# Fitting a minibinder to a Rho GDP-dissociation inhibitor

This site on a Rho GDP-dissociation inhibitor from Debaryomycetaceae posed a problem of mixed chemistry. Lysines, nonpolar side chains and exposed backbone lay close together on its strands and loops, and a binder had to compensate for the water it displaced from each polar group.

Target sequence: MANSMKAARKTKEEIIADFENDLIRLESMTIKVDGHDEVLAFSRDMHPMPQRLHFILPEYSVYHLTIRYYVKQRPLKNLTYHQTVKKSGIVVDSRDLNMVQDARHGEYFEHTFIPGGVPGGAFLRSEYPAKSTIKENGEKIWSYKWTLEITKKVNKPTIGGFD

Starting minibinder, 66 residues: DDDDDEEEVRILKAAQRALLKKLDAMGPKKSKKEKLKKAKVPGVDASNATDKDVDDFYDHLKRVTQ

Predicted complex (target, then binder):
Amino acid sequence: MANSMKAARKTKEEIIADFENDLIRLESMTIKVDGHDEVLAFSRDMHPMPQRLHFILPEYSVYHLTIRYYVKQRPLKNLTYHQTVKKSGIVVDSRDLNMVQDARHGEYFEHTFIPGGVPGGAFLRSEYPAKSTIKENGEKIWSYKWTLEITKKVNKPTIGGFD
Amino acid sequence: DDDDDEEEVRILKAAQRALLKKLDAMGPKKSKKEKLKKAKVPGVDASNATDKDVDDFYDHLKRVTQ
């Protein structure tokens, strides 16, 4: 969409379009971090709408990711979720997680995954491109991109992308 | 783009395994920090790192390359 010299700001409609395909629409992606009261949420109806989905988590923390999604055209079977968090030279996360066995179309579903860990140390505190991939019976049917930033332990978890 | 992620992860994990082997091959007399400085890993500046930062990086390499 916007990949020229300096990308123009996206409208809300342009941003949320990246979080949907013909089969699945992401309604929200929520992170809670153990020991912190903050609830970090990206949702289709949020205001203001960030330019990108950017979760900012303290090092050495344990987080709980929840997605809420809508199944559009047909029922989906045996869904799994693969989360890839990596950049040049470093893989932070690359695991498949169970999601749901049966999801009827025309309905909303919500899943909280088993907790994830955030590594730490100065070499690992960085921004990482992240991709969430949904598979049906092991076959990729949808993916969307976001960003994980790892910060110092003393920082509160927060959501970014408003610049 | 999307189709390349599995291959890219495989390539990155292989590179991380190779780095860990390179660091181990420098022998037991060099500290982890000295080894990391000598390896000249892009994006990793060990000169300003604490011993804990270095340990955390090694632990991460081991974890992702198991």

The binder met the site with helix 1, helix 3 and a loop. In each round, a script made one or more mutations in the current lead, the best binder so far. All structures and shifts in binding were computed, and none was checked by experiment.

## Helix 1 beside the target's Val91

Round 1 tried Gln16Lys. The binder's Gln16 rested against the target's Ile90 and hydrogen-bonded to the backbone of its Val91. The variant came out far behind in the prediction and could not be placed reliably on the target. Lysine probably could not replace the amide's backbone bond, and it brought positive charge to a lysine-rich surface.

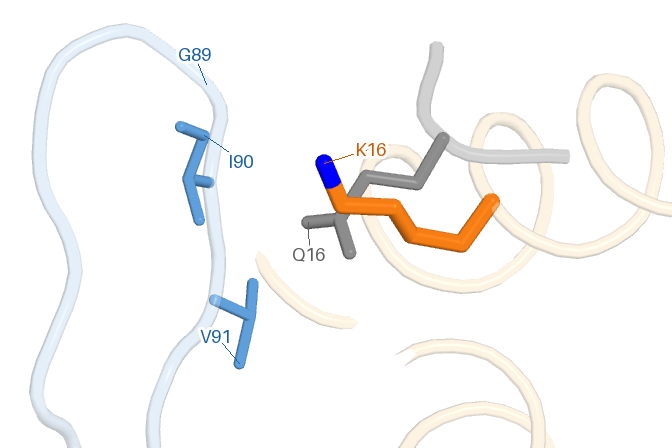
Gln16Lys, with the old side chain in gray, the new one in orange and target Gly89, Ile90 and Val91 in blue. These views use one predicted model apiece and draw its polar contacts as dashes; only those that persist from model to model count as bonds in the text.

Round 2 introduced Lys13Leu, replacing a lysine that lay against the target's Val91. The prediction put it level with the current lead, and it was not kept. Leucine touched the same valine, suggesting that the lysine's carbon stem already provided similar packing, while the binder's Leu12 lost contact with target Lys86.

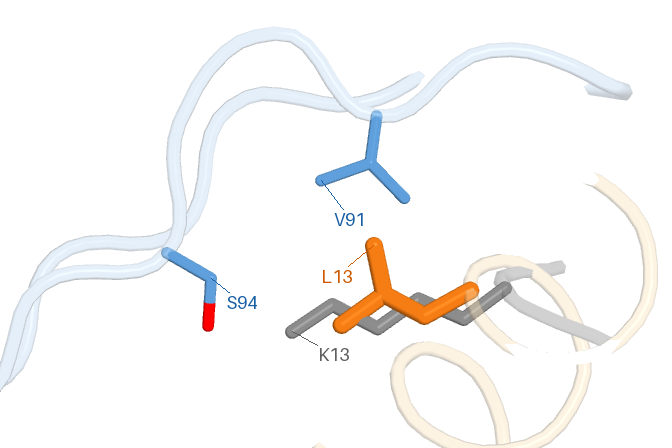
Lys13Leu, shown with target Val91 and Ser94.

## The binder's loop

Round 3 tested Val44Ser at a loop position that leaned on the target's Phe123. This also came out level and was set aside. Serine only grazed target Ala122, but the binder's Ala46 and Asp53 now met that phenylalanine, perhaps making up for the missing valine.

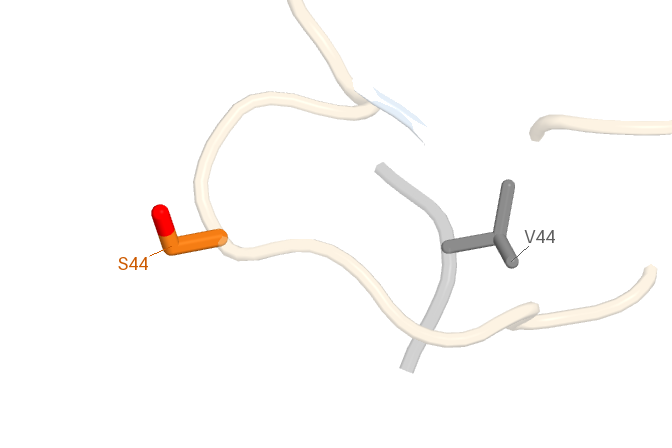
Val44Ser, with the old binder laid onto the new pose and no target residue near enough to draw.

## Both helices along the target's strands

Round 4 combined Asp2Glu, Lys13Leu and Val64Ile. Near the start of helix 1, Asp2 formed a salt bridge with target Lys131, a backbone hydrogen bond with target Lys140 and a hydrogen bond with target Ser143. The binder's Lys13 lay on target Val91, which Val64 of helix 3 scarcely reached.

The combination came out ahead in the prediction and became the current lead. Glu2 paired with both of those lysines and kept the serine bond, while Leu13 and Ile64 sat against target Val91. Longer reach at positions 2 and 64 was a plausible cause, since Lys13Leu alone had made little difference, but neither was tested separately.

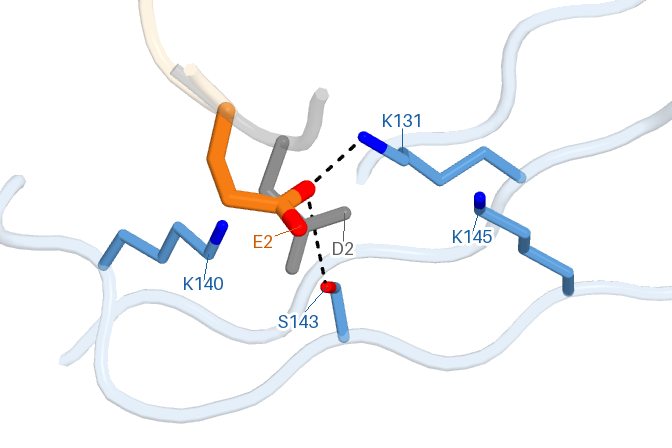
Asp2Glu, shown with target Lys131, Lys140, Ser143 and Lys145.

Round 5 made Leu12Ile in helix 1, where leucine touched the target's Gly89 and Val91. The prediction placed it ahead, and the mutation was carried forward. Isoleucine kept these contacts and added target Ile90. Because the two side chains are isomers, the gain probably came from shape, with a branch nearer the backbone fitting this surface more closely.

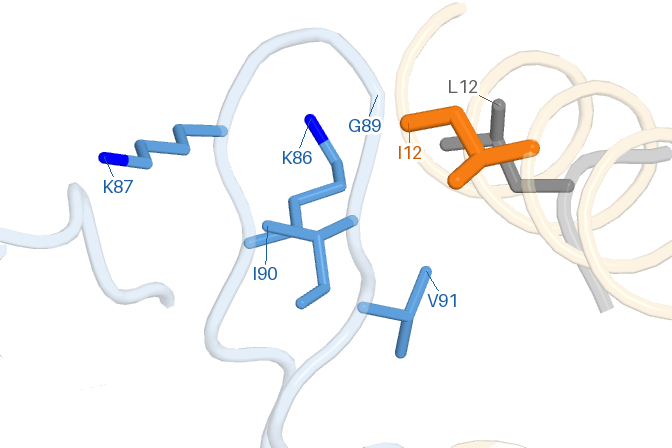
Leu12Ile, shown with target Lys86, Lys87, Gly89, Ile90 and Val91.

Round 6 brought together Glu2Arg, Asp53Phe and Ile64Leu. The binder's Glu2 engaged target Lys131, Lys140 and Ser143, its Asp53 hydrogen-bonded to the backbone of target Ala122, and its Ile64 touched target Val91. This set fell far behind in the prediction, with no dependable bound structure. Arginine may have been repelled by the lysines, and a phenylalanine side chain could not supply the aspartate's hydrogen bond, but the loss could not be assigned to any one mutation.

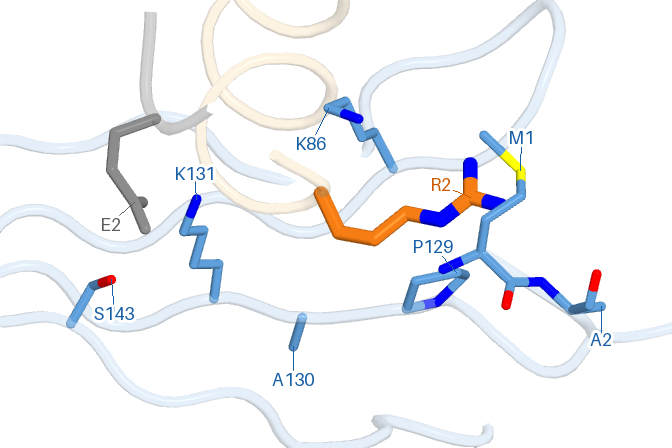
Glu2Arg, laid onto the earlier design's pose, with target residues including Lys86, Lys131 and Ser143.

Round 7 changed helix 1 with Glu2Ser, Val9Ile and Leu13Asn. Glu2 held its salt bridge to target Lys131, Val9 lay against target Thr84 and Lys86, and Leu13 covered target Val91. The variant came out far behind. Although Ile9 additionally reached target Val91, Ser2 and Asn13 made only glancing contact, and the binder's Gln16 lost its backbone bond. Removing both a charge pair and nonpolar packing probably outweighed anything the isoleucine added.

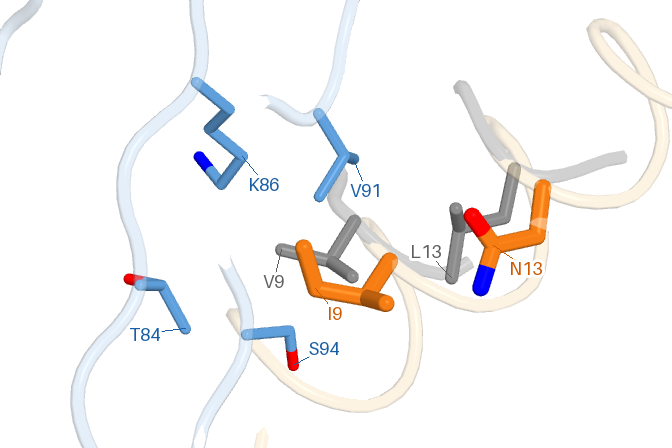
Val9Ile and Leu13Asn, shown with target Thr84, Lys86, Val91 and Ser94.

## Helix 3 at the target's Tyr60 and nearby loop

Round 8 applied Lys52Arg, Asp56Pro and Ile64Val. The binder's Lys52 rested on target Tyr60, Asp56 hydrogen-bonded to that tyrosine and touched target Gly120 and Gly121, and Ile64 met target Val91. The prediction left this variant far behind, without a trustworthy placement. Proline was the likeliest culprit, because it lacks the backbone NH that a helix uses and cannot offer a carboxylate to the tyrosine, though it was not tested alone.

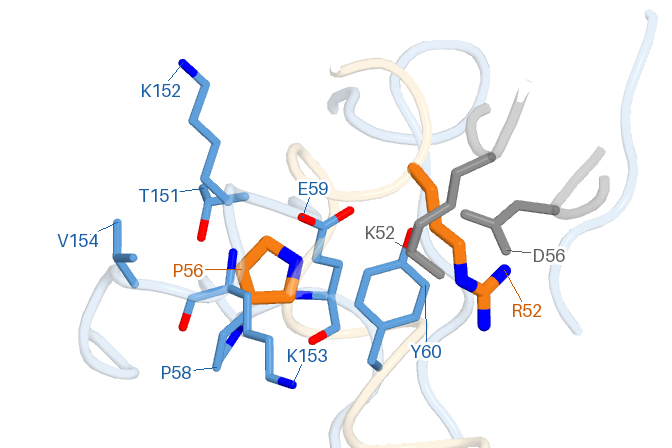
Asp56Pro and Lys52Arg, laid onto the earlier design's pose, with target residues including Pro58, Glu59 and Tyr60.

Round 9 joined Asp3Lys, Ala49Gln and His60Arg. The binder's Asp3 brushed target Lys140, and its loop residue Ala49 sat on target Phe123. Its His60 hydrogen-bonded to the backbone of target Val91 and lay among target Val92, Pro119 and Leu124. The result came out far behind, and its binding arrangement was uncertain. Added positive charge near a lysine and in a nonpolar patch could have contributed, as could crowding at position 49.

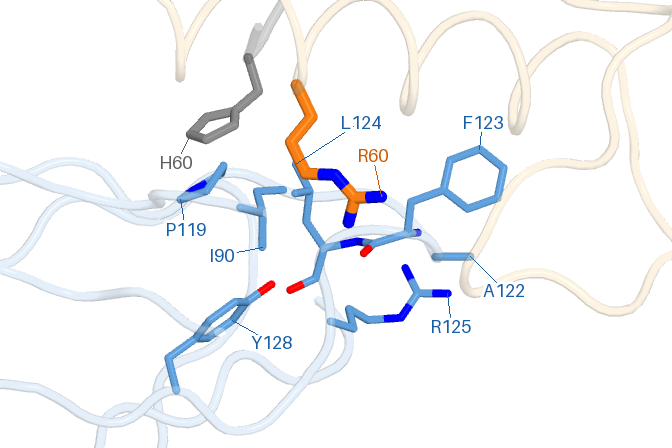
His60Arg, laid onto the earlier design's pose, with target residues including Ile90, Pro119, Phe123 and Leu124.

Round 10 tried Arg63Gln, where arginine only skimmed the target's Pro119. It finished level in the prediction and was not adopted. Glutamine found no lasting contact, suggesting that this position contributed little with either residue.

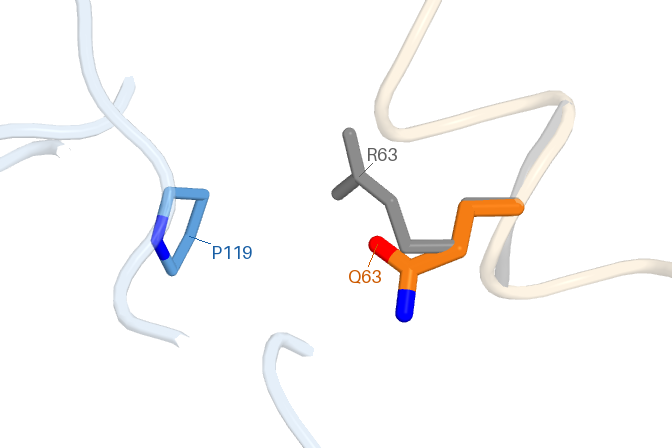
Arg63Gln, shown with target Pro119.

## The acidic start of helix 1 and the face of helix 3

Round 11 tested Asp5Glu. The aspartate hydrogen-bonded to target Thr84, formed a salt bridge with target Lys86 and touched target Lys131. The prediction was about even, so the current lead stayed. Glutamate preserved those interactions, implying that either length of acid could serve here.

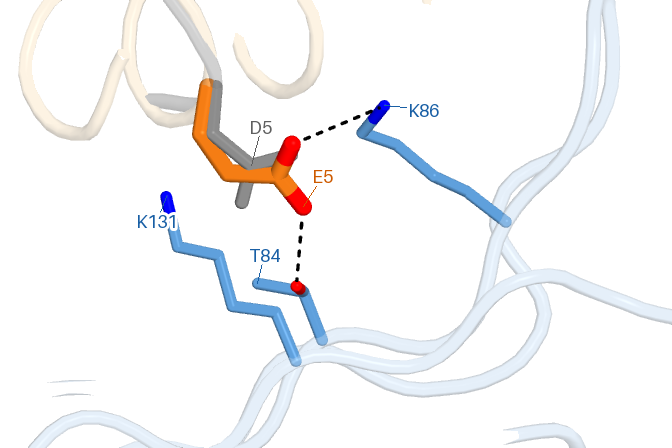
Asp5Glu, shown with target Thr84, Lys86 and Lys131.

Round 12 combined Glu2Lys, Val54Met and Ile64Met. Beforehand, Glu2 paired with target Lys131, Val54 hardly reached target Phe123, and Ile64 lay on target Val91. The variant came out behind in the prediction. Met54 now rested on the phenylalanine and Met64 spread across target Val91, Val92 and Asp93, but Lys2 had only a backbone hydrogen bond with target Lys131. The charge reversal may have cost more than the extra packing returned.

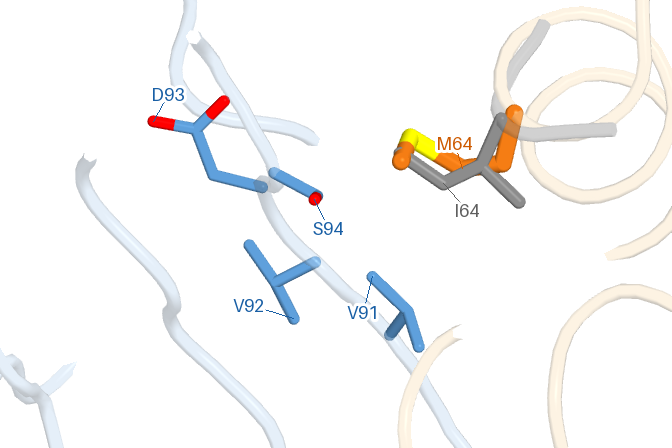
Ile64Met, shown with target Val91, Val92, Asp93 and Ser94.

Round 13 made His60Met, replacing the histidine that bonded to the backbone of target Val91 and touched target Val92, Pro119 and Leu124. It came out ahead in the prediction and became the current lead. Methionine gave up the hydrogen bond but kept the nonpolar neighbors. Elsewhere, the binder's Lys52 gained a hydrogen bond to target Tyr60, Asp53 reached target Phe123, and Phe57 reached target Leu124.

A flexible, nonpolar side chain probably suited this patch and let helix 3 settle. The histidine's bond may have done little more than repay the cost of taking a polar ring out of water.

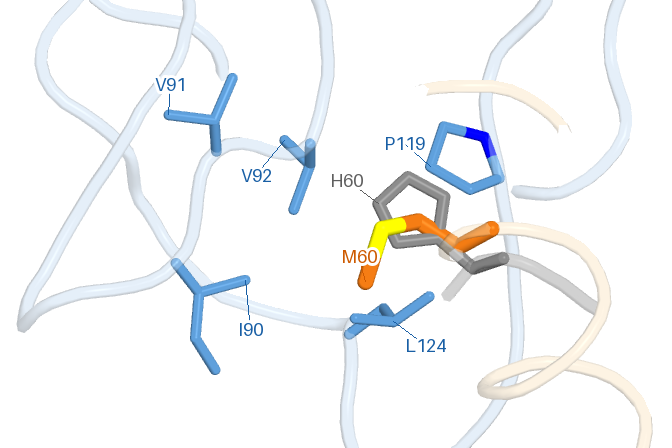
His60Met, shown with target Ile90, Val91, Val92, Pro119 and Leu124.

## Around helix 1

Round 14 introduced Ile11Arg at a position with no persistent target contact. The variant came out level and was not retained. Arginine also stayed clear of the target, which probably explained why positive charge was tolerated here.

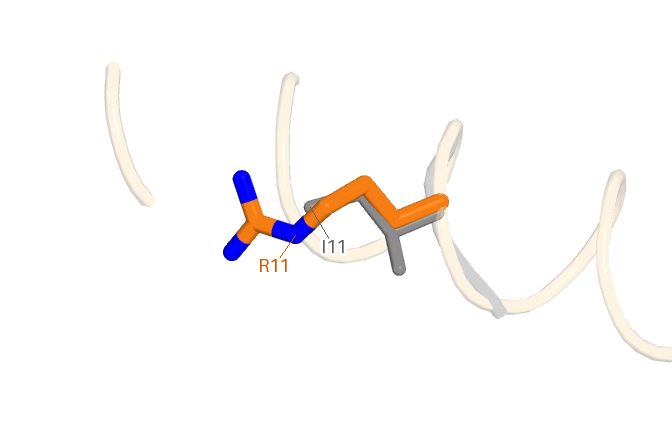
Ile11Arg, with no target residue near enough to draw.

Round 15 grouped Glu2Asp, Glu6Pro and Val9Asn. In the current lead, Glu2 met target Lys140 and Ser143, Glu6 formed a salt bridge with target Lys135, and Val9 rested on target Thr84 and Lys86. The prediction put the variant far behind. Neither Asp2 nor Pro6 held on to the target, and although Asn9 hydrogen-bonded to target Lys86, the binder's Asp5 lost its salt bridge there. Lost charge pairs and a helix disturbed by proline were plausible causes that this round could not separate.

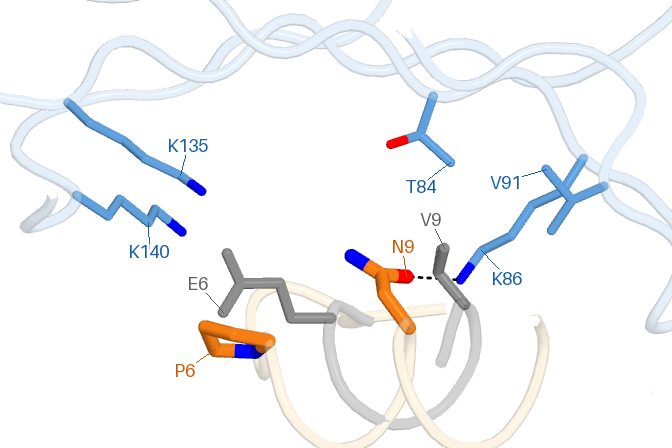
Val9Asn and Glu6Pro, shown with target Thr84, Lys86, Val91, Lys135 and Lys140.

## The aromatic contact on helix 3

Round 16 tried Phe57Tyr, whose original ring lay against the target's Phe123 and Leu124. It came out level in the prediction, and phenylalanine stayed. Tyrosine kept the same partners, suggesting that the ring supplied the packing and the hydroxyl added little.

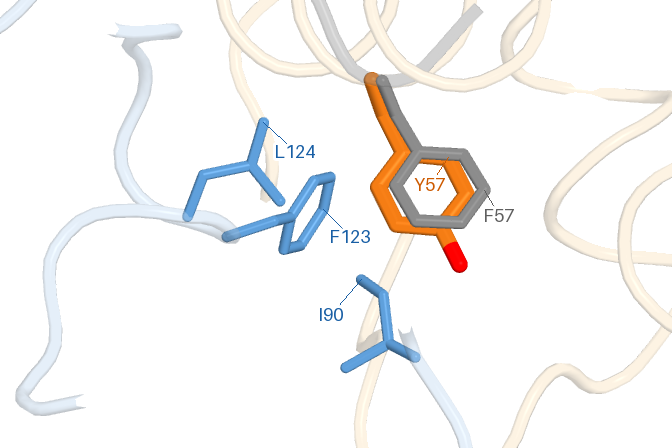
Phe57Tyr, shown with target Ile90, Phe123 and Leu124.

## The whole interface

The best design was the lead from round 13, carrying Asp2Glu, Leu12Ile, Lys13Leu, His60Met and Val64Ile. It came out far ahead of the starting design in the prediction, with a confidently modelled interface.

Final sequence: DEDDDEEEVRIILAAQRALLKKLDAMGPKKSKKEKLKKAKVPGVDASNATDKDVDDFYDMLKRITQ

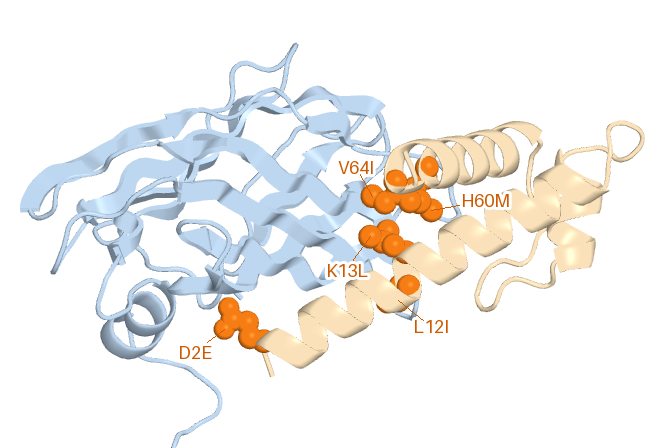
The final complex, with the target in pale blue, the binder in pale orange and side chains that differ from the start as orange spheres.

The predictions favored an acidic start to helix 1, with binder positions 2, 3, 5, 6 and 8 facing the target's Lys86, Lys135 and Lys140. Further along, they favored aliphatic side chains, with Val9 against target Thr84 and Lys86, and the binder's Ile12, Leu13 and Ile64 around target Val91. Gln16 supplied a neutral amide for that valine's backbone.

On helix 3, they favored methionine at position 60 against target Val92, Pro119 and Leu124, and accepted either phenylalanine or tyrosine at 57. The binder's Lys52 and Asp56 held target Tyr60, while Asp53 bonded to the backbone of target Ala122. Ile12 and Met60 had the clearest support, since each improved predicted binding on its own.

The predictions argued against lysine at binder position 16. On the weaker evidence of combined mutations, they also disfavored positive charge at 2, 3 or 60, asparagine at 9 or 13, and proline within either contacting helix.